A helical minibinder for a tetrapyrrole methylase domain-containing protein

How do we cover an oily patch of protein surface when acidic groups stand around its edge? Nonpolar side chains gain from being hidden from water, while carboxylates resist burial unless they find a partner. That is the problem posed by our site, a largely helical surface of leucine, alanine, valine and proline bordered by aspartate and glutamate. The target is a tetrapyrrole methylase domain-containing protein from Bacteroidota, and our sequence may represent just one domain of it.

Here is the target: MNGQLYLIPAPIGANPTTNTLTPHGLEMVRQLRYFAVENARSARRYLSALGMPVPITELSVELVDKNTDVASLPSILAPVLAGSSMGIISEAGCPGIADPGALLVELAHAEGIEVIPLPGPSSILMALMASGLNGQSFAFNGYLPIERGERRHRLRELEGRATREGQTQAFIETPYRNDKLLEEILQSLRPATRLTIAYGIDTKGGWIRTRSVSDWRRAKPNLGKVPTVFAIL

And here is the starting binder, 85 residues long: MRPVREFRRFLEEEGPSLETLKAIKAVGQDAFRFVVKLERRVRASPSGDEELLKEVEEARRIVFRMLMVLDEYEAEVEEEEKRRQ

A model of the two together, with the target as the first chain:
Amino acid sequence: MNGQLYLIPAPIGANPTTNTLTPHGLEMVRQLRYFAVENARSARRYLSALGMPVPITELSVELVDKNTDVASLPSILAPVLAGSSMGIISEAGCPGIADPGALLVELAHAEGIEVIPLPGPSSILMALMASGLNGQSFAFNGYLPIERGERRHRLRELEGRATREGQTQAFIETPYRNDKLLEEILQSLRPATRLTIAYGIDTKGGWIRTRSVSDWRRAKPNLGKVPTVFAIL
Amino acid sequence: MRPVREFRRFLEEEGPSLETLKAIKAVGQDAFRFVVKLERRVRASPSGDEELLKEVEEARRIVFRMLMVLDEYEAEVEEEEKRRQ
């Protein structure tokens, strides 16, 4: 009988673990002994803060990040096929969205392993909820290209899609490039386009605001190195 | 999966060295990377050949299970050798 694969939310801000998992989710995580994680140090710190009933050193913690060889995934899932449940932990928010974590979840489905997402924070959904943009039709586009010309082209493409489809387009950037991205958004997109800036979600100084591009041009914020979610419509 | 079960018994009976296990595993890992890429390309194909996709998915599952058995057995052999030191 297979074990189950739990997708374990991780903190998205500076807040303690008590704001990340429901009591039921915490109970389920405390029963696990096997974990696949994007960052071993962060995950061990998180699990320690959750109050695991065994020493952290006794837990099986396997690294599954962007550098992980996909051919290692069968051995990582082997305990689940043998009947032990496993948790997946991302560095922040909800796991299983990008490869190889997404491939790990895909393989679990193919092997008949039940995949169970635990309730928890998602900065993308929190930004959408507070944006006032269309939450009934949206697309998350991940990170935009690093190269400036490609990024400008992508931004205009997303704006076009938003207009044609009535669909909110959400995306993110690495924090130290947020101010450059904001500048390019304001230079490249139409004045009437609405832009949501969701700054520092779930942190003390965080805020979420939607204004037109033209309104933002008149009062551009400094985002610094604080995680930010962007959305346009 | 009967072939995977027979493979496990074979490993136990023949007792291949860690060097041999690692060589076999490396070939299996290459096969897994290939079949995963192939599956993605077939799934994205406009033709929508459902029979081909099923065949590729079965091949992936076979390689997946083979690697799992190899890794489990390799771990058992490594642990046995450490105890003898």

Every structure and every effect on binding that we discuss comes from computation, with no laboratory measurement behind it.

The binder meets the target with its second and third helices. From helix 2, Phe32 lies against the target's Val70, Ala71, Pro74 and Leu107, while Arg33 and Arg40 reach for acidic groups. From helix 3, Phe64, Leu67 and Met68 cover the target's surface between Pro74 and Leu81, and Arg65 pairs with the target's Glu111. In each round, a script makes one or two swaps in the best design so far, which we call the parent sequence, and we compare the result with that parent.

1. We begin with two swaps in the binder, Arg33 to Ala and Phe64 to Trp, and the pair ranks far worse than the parent sequence. Arg33 normally forms a salt bridge with the target's Asp69 and rests on its Ala71. Phe64 sits among the target's Pro74, Leu77, Leu81, Leu107 and Glu111. The variant cannot be placed reliably on the target, so we have no new contacts to read. Alanine gives up the charge and tryptophan may be too bulky, but this round cannot divide the blame.

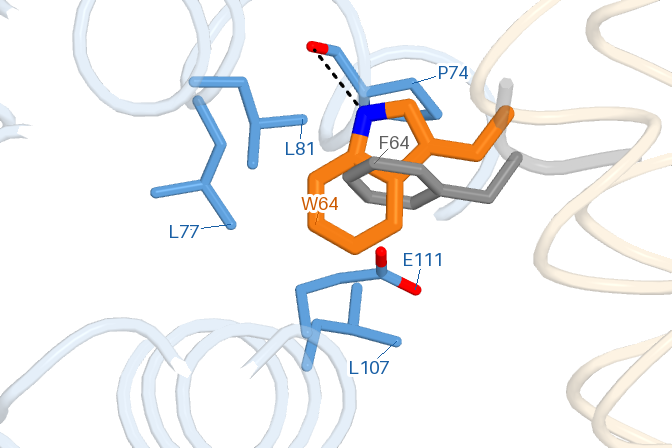
Phe64 to Trp is shown with the old side chain in gray, the new one in orange, and the target's Pro74, Leu77, Leu81, Leu107 and Glu111 in blue. Each close-up shows one of several predicted models, with close polar atoms joined by dashes; the text goes by what most predictions agree on, which may be fewer bonds.

2. Next comes Phe64 to Tyr on its own, which is predicted to impair binding severely. Tyrosine keeps the ring and adds only a hydroxyl, yet the binder's position becomes uncertain. With target leucines around the original ring, a plausible reading is that the hydroxyl lacks either room or a hydrogen-bonding partner.

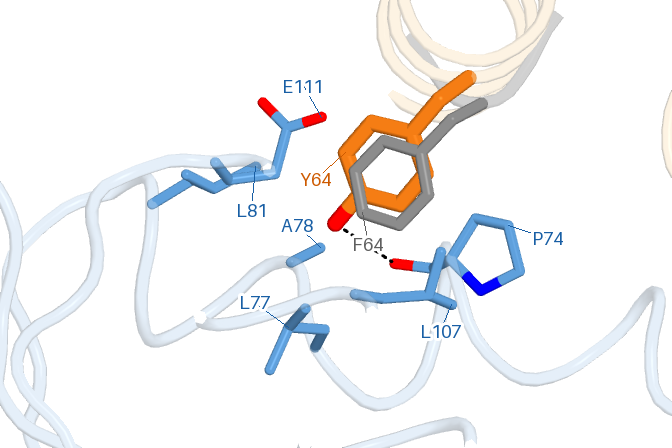
Phe64 to Tyr appears among the target's Pro74, Leu77, Ala78, Leu81, Leu107 and Glu111.

3. At the same position, Phe64 to Lys scores far below the parent sequence. We might imagine lysine reaching the target's Glu111, but no trustworthy arrangement of the complex emerges. Most of what phenylalanine touches here is hydrocarbon, and a flexible, charged chain is probably a poor substitute for a flat, nonpolar ring.

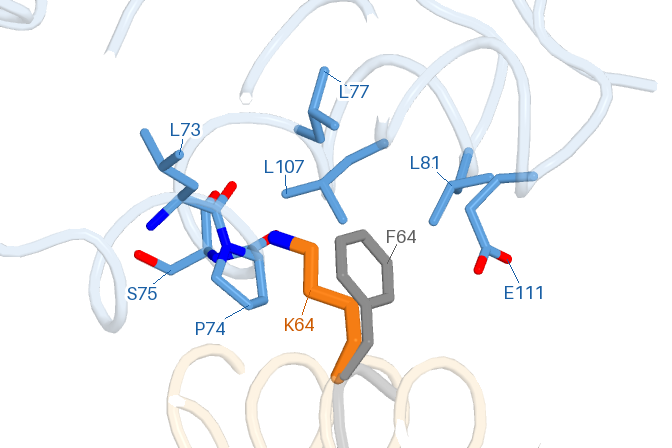
Phe64 to Lys is laid onto the parent's pose, near target residues including Pro74, Leu77, Leu81, Leu107 and Glu111.

4. This round combines Phe32 to Tyr with Asp71 to Thr, and it is expected to reduce affinity greatly. In the parent, Phe32 covers the target's Val70, Ala71, Pro74 and Leu107, and the binder's Asp71, on helix 3, leans on the target's Ser75. We cannot say with confidence where either replacement sits. A hydroxyl on that nonpolar patch looks suspect, but the two swaps arrive together, so we cannot yet separate them.

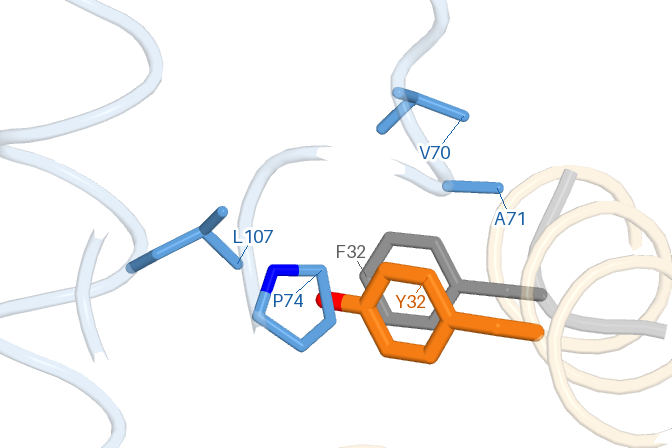
Phe32 to Tyr is drawn beside the target's Val70, Ala71, Pro74 and Leu107.

5. Now we take Arg33 to His, a swap predicted to be very harmful. Arginine offers a long chain that passes over the target's Ala71 and delivers a positive charge to Asp69. Histidine is shorter and mostly uncharged at neutral pH, so it likely cannot keep that salt bridge. This remains an inference, since the variant has no dependable bound structure.

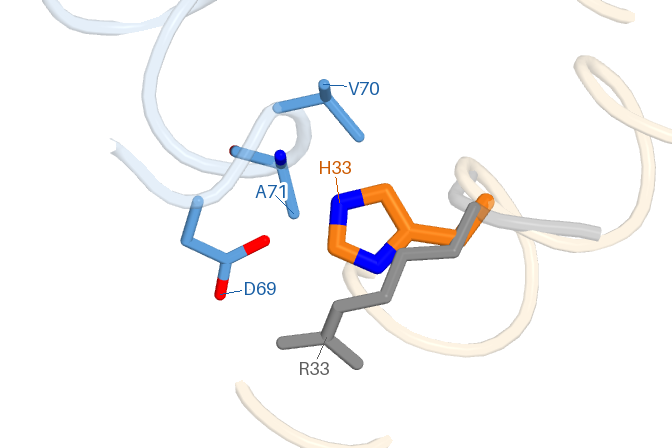
Arg33 to His is superimposed on the parent's pose, with the target's Asp69, Val70 and Ala71.

6. On helix 3, Arg61 to His ranks about level with the parent sequence. This arginine only grazes the target's Ala110 and Glu111. Histidine makes a hydrogen bond to Glu111, while elsewhere the binder's Arg40 loses its salt bridge to the target's Glu106. The changes may cancel, or neither may matter much, and we keep Arg61.

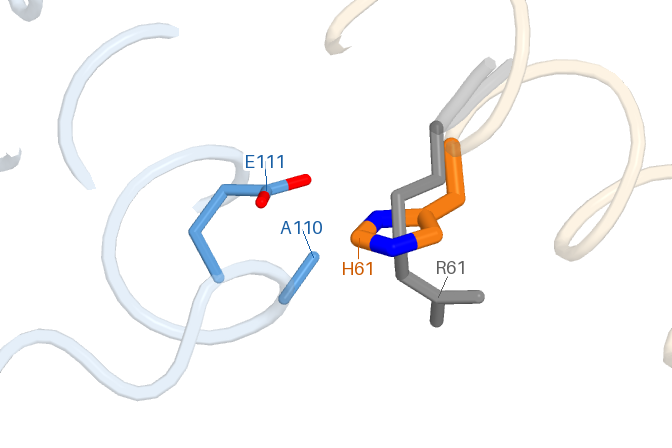
Arg61 to His is seen next to the target's Ala110 and Glu111.

7. Here Phe32 to Tyr comes alone, and it is predicted to impair binding. The clear seating of phenylalanine on the target's nonpolar patch gives way to an unresolved placement, perhaps because the hydroxyl is costly to bury. So this swap does harm by itself. The drop is larger in round 4, which suggests that Asp71 to Thr adds a cost in that particular combination.

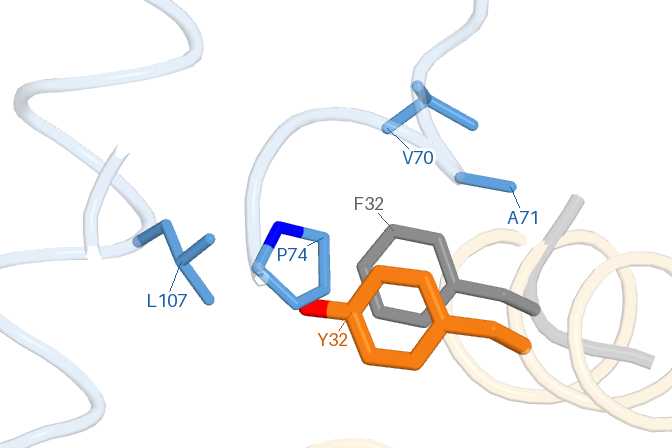
The target's Val70, Ala71, Pro74 and Leu107 are shown around Phe32 to Tyr.

8. We pair Val36 to Ala with Arg60 to Gln, and the result scores far below the parent sequence. Val36, on helix 2, makes only light contact with the target's Leu103, and Arg60, on helix 3, lies against its Leu107. Both replacements are shorter and may leave those leucines less covered, and glutamine also removes a positive charge near acidic residues. With no reliable model of the complex and neither swap tested alone, the cause stays open.

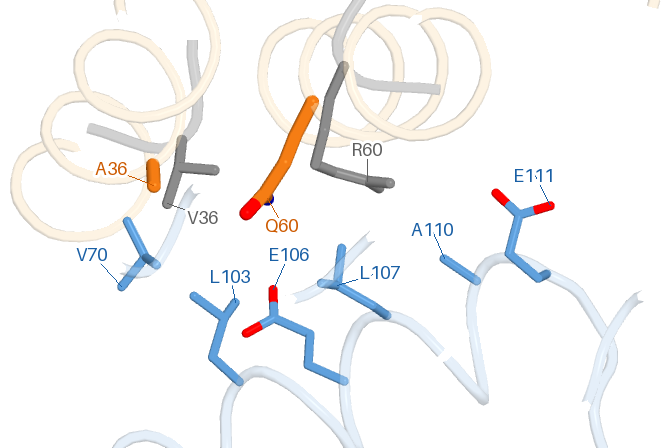
Arg60 to Gln and Val36 to Ala appear with target residues including Val70, Leu103, Glu106 and Leu107.

9. Arg40 to Gln, on helix 2, is predicted to be harmless, though it brings no gain. Arginine forms salt bridges with the target's Asp99 and Glu106, whereas glutamine holds no lasting contact at all. Why so little effect? Perhaps these ion pairs earn barely more than the charges would get from water. The parent sequence stays as it is.

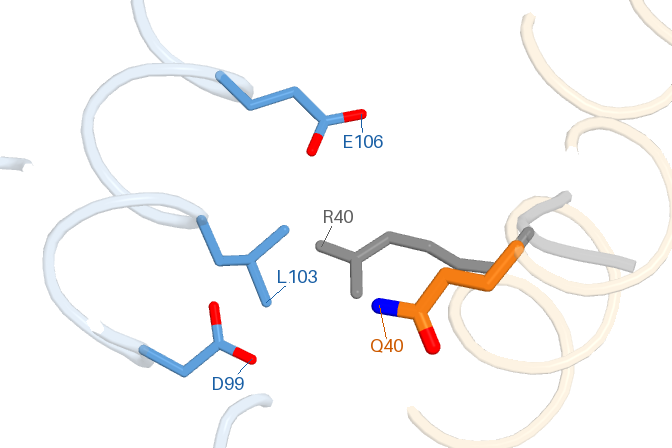
Arg40 to Gln is drawn with the target's Asp99, Leu103 and Glu106.

10. With Phe32 to Ile, the design ranks far worse. Isoleucine is thoroughly nonpolar, yet the binder no longer settles into a credible position. Its shorter, branched side chain probably cannot span the target from Val70 and Ala71 to Pro74 and Leu107 as the ring does. Taken with tyrosine, this suggests that both shape and polarity matter here.

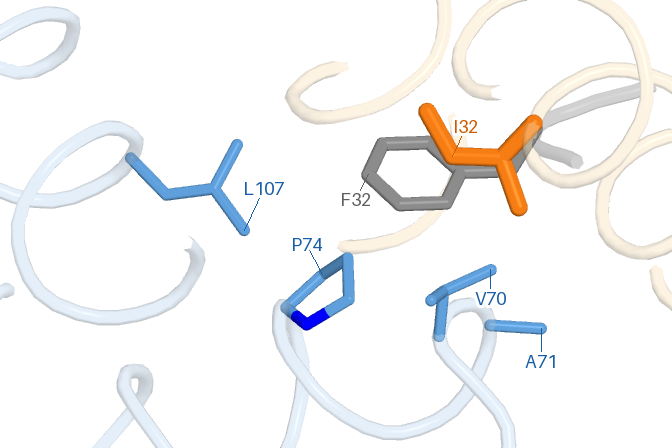
Phe32 to Ile is shown against the target's Val70, Ala71, Pro74 and Leu107.

11. Our next swap, Arg33 to Lys, is expected to reduce affinity. Lysine preserves both the salt bridge to the target's Asp69 and the contact with its Ala71. Nearby, however, the binder's Phe32 slips off Ala71, while its Val36 settles onto the target's Leu103. The loss is milder than with histidine, so charge seems to do part of the job, and arginine's reach and broad tip may do the rest.

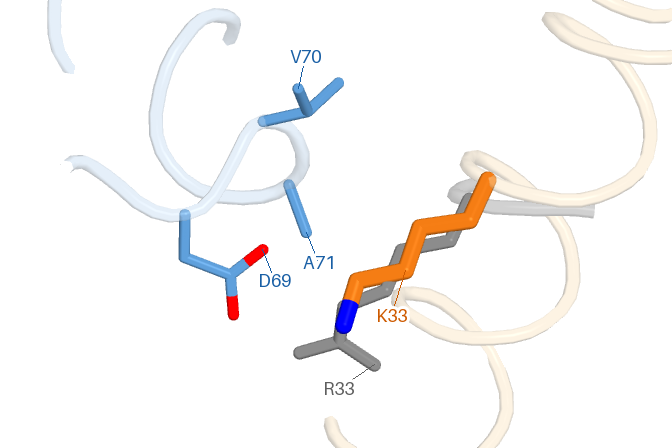
Arg33 to Lys appears beside the target's Asp69, Val70 and Ala71.

12. Glu72 to Tyr, on helix 3, scores about the same as the parent sequence. Glutamate merely brushes the target's Ala78, and tyrosine finds no consistent partner. This position seems too peripheral for an added ring to matter, so our parent is still the starting design.

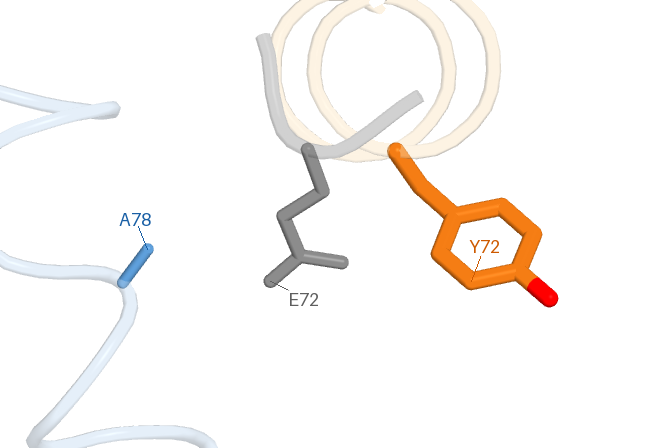
Glu72 to Tyr is shown with the target's Ala78.

13. Two swaps on helix 3, Leu67 to Ile and Asp71 to Asn, are together predicted to improve binding. Isoleucine rests on the target's Pro74, as leucine does. Asparagine turns a simple contact with the target's Ser75 into a hydrogen bond, and the binder's Arg60 gains a salt bridge to the target's Glu106. The hydrogen bond, the removal of a negative charge or a snugger fit could each contribute, and we cannot credit either swap alone. Both enter the parent sequence.

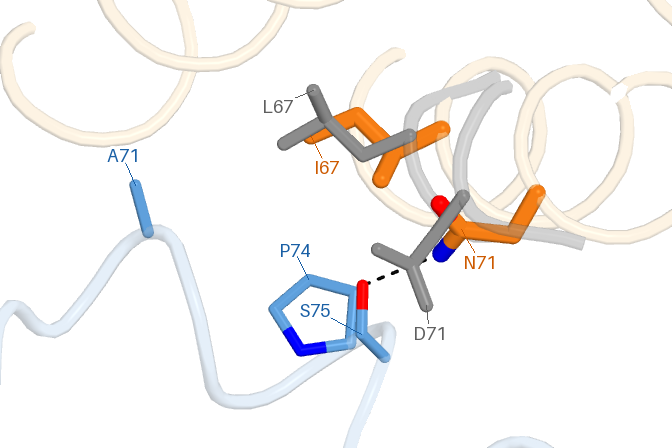
Leu67 to Ile and Asp71 to Asn are drawn with the target's Ala71, Pro74 and Ser75.

14. Back on helix 2, Val36 to Phe ranks worse than the new parent. Valine now sits against the target's Leu103, and phenylalanine extends that contact to Val70. But the charged residues rearrange. The binder's Arg40 loses the target's Asp99, and its Arg60 trades Glu106 for Glu111. The ring may be crowding its neighbors, at a cost that remains even though the binder's Glu39 no longer lies near the like charge of Glu106. We keep valine.

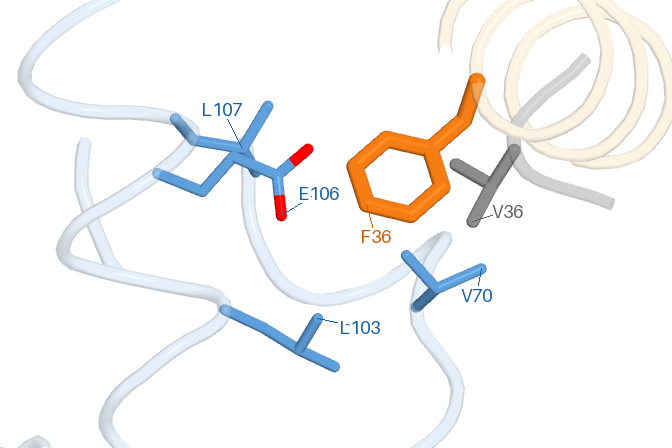
Val36 to Phe is seen among the target's Val70, Leu103, Glu106 and Leu107.

15. Met68 to Val, on helix 3, is expected to enhance affinity. Both side chains touch the target's Pro74, Ala78 and Leu81, so the contacts do not explain the gain. One possibility is that compact valine covers this surface with less freedom to lose than flexible methionine. Val68 is carried forward.

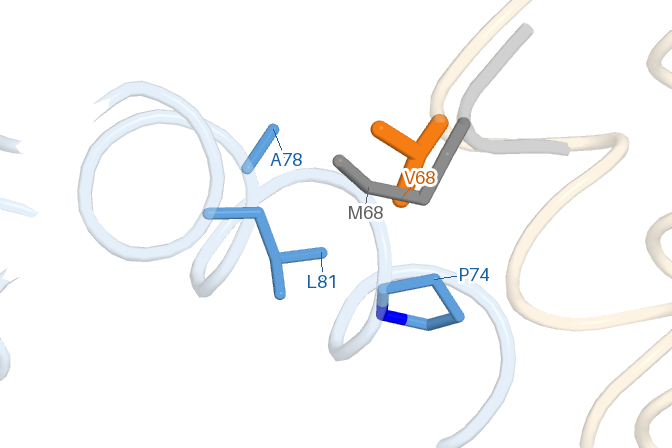
Met68 to Val is shown facing the target's Pro74, Ala78 and Leu81.

16. We turn to Asn71 to Thr, which scores above the parent sequence and is kept. Both residues lie against the target's Ser75 and hydrogen-bond to it, so again the contacts offer no clear reason. Threonine may present its polar group more rigidly. Any such advantage could depend on its neighbors, since threonine shows no benefit in round 4, alongside Tyr32 and the original Leu67 and Met68.

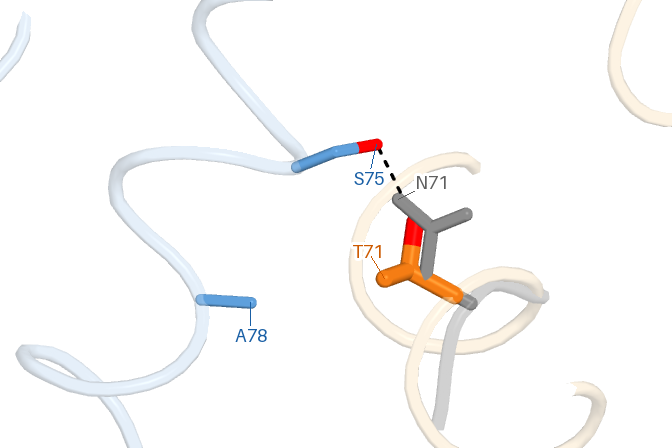
Asn71 to Thr appears with the target's Ser75 and Ala78.

Our best design therefore carries Leu67 to Ile, Met68 to Val and Asp71 to Thr, all on helix 3. It ranks far better than the start, and its interface is predicted with confidence.

Here is its sequence: MRPVREFRRFLEEEGPSLETLKAIKAVGQDAFRFVVKLERRVRASPSGDEELLKEVEEARRIVFRMIVVLTEYEAEVEEEEKRRQ

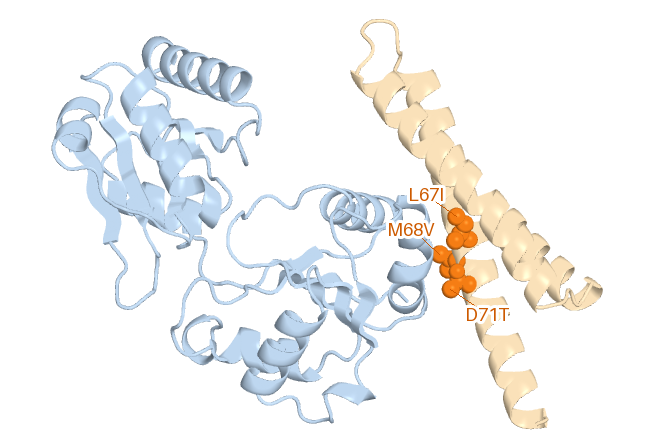
The whole final complex has the target in pale blue and the binder in pale orange, with side chains that differ from the start as orange spheres.

So what does this target want? The predictions favor phenylalanine at binder positions 32 and 64, covering the nonpolar surface around the target's Pro74 and Leu107, with arginine at 33 to meet its Asp69. Along helix 3 they favor compact, branched side chains: valine at 68, threonine at 71 as a neutral partner for the target's Ser75, and isoleucine at 67, though that one is never tested alone. They also favor keeping the binder's Val36 and, less certainly, Arg60, while positions 40, 61 and 72 each tolerate the one swap tried. What they argue against is adding a hydroxyl to either phenylalanine, trading either ring for a chain, shortening Arg33, or putting a bulky ring at position 36.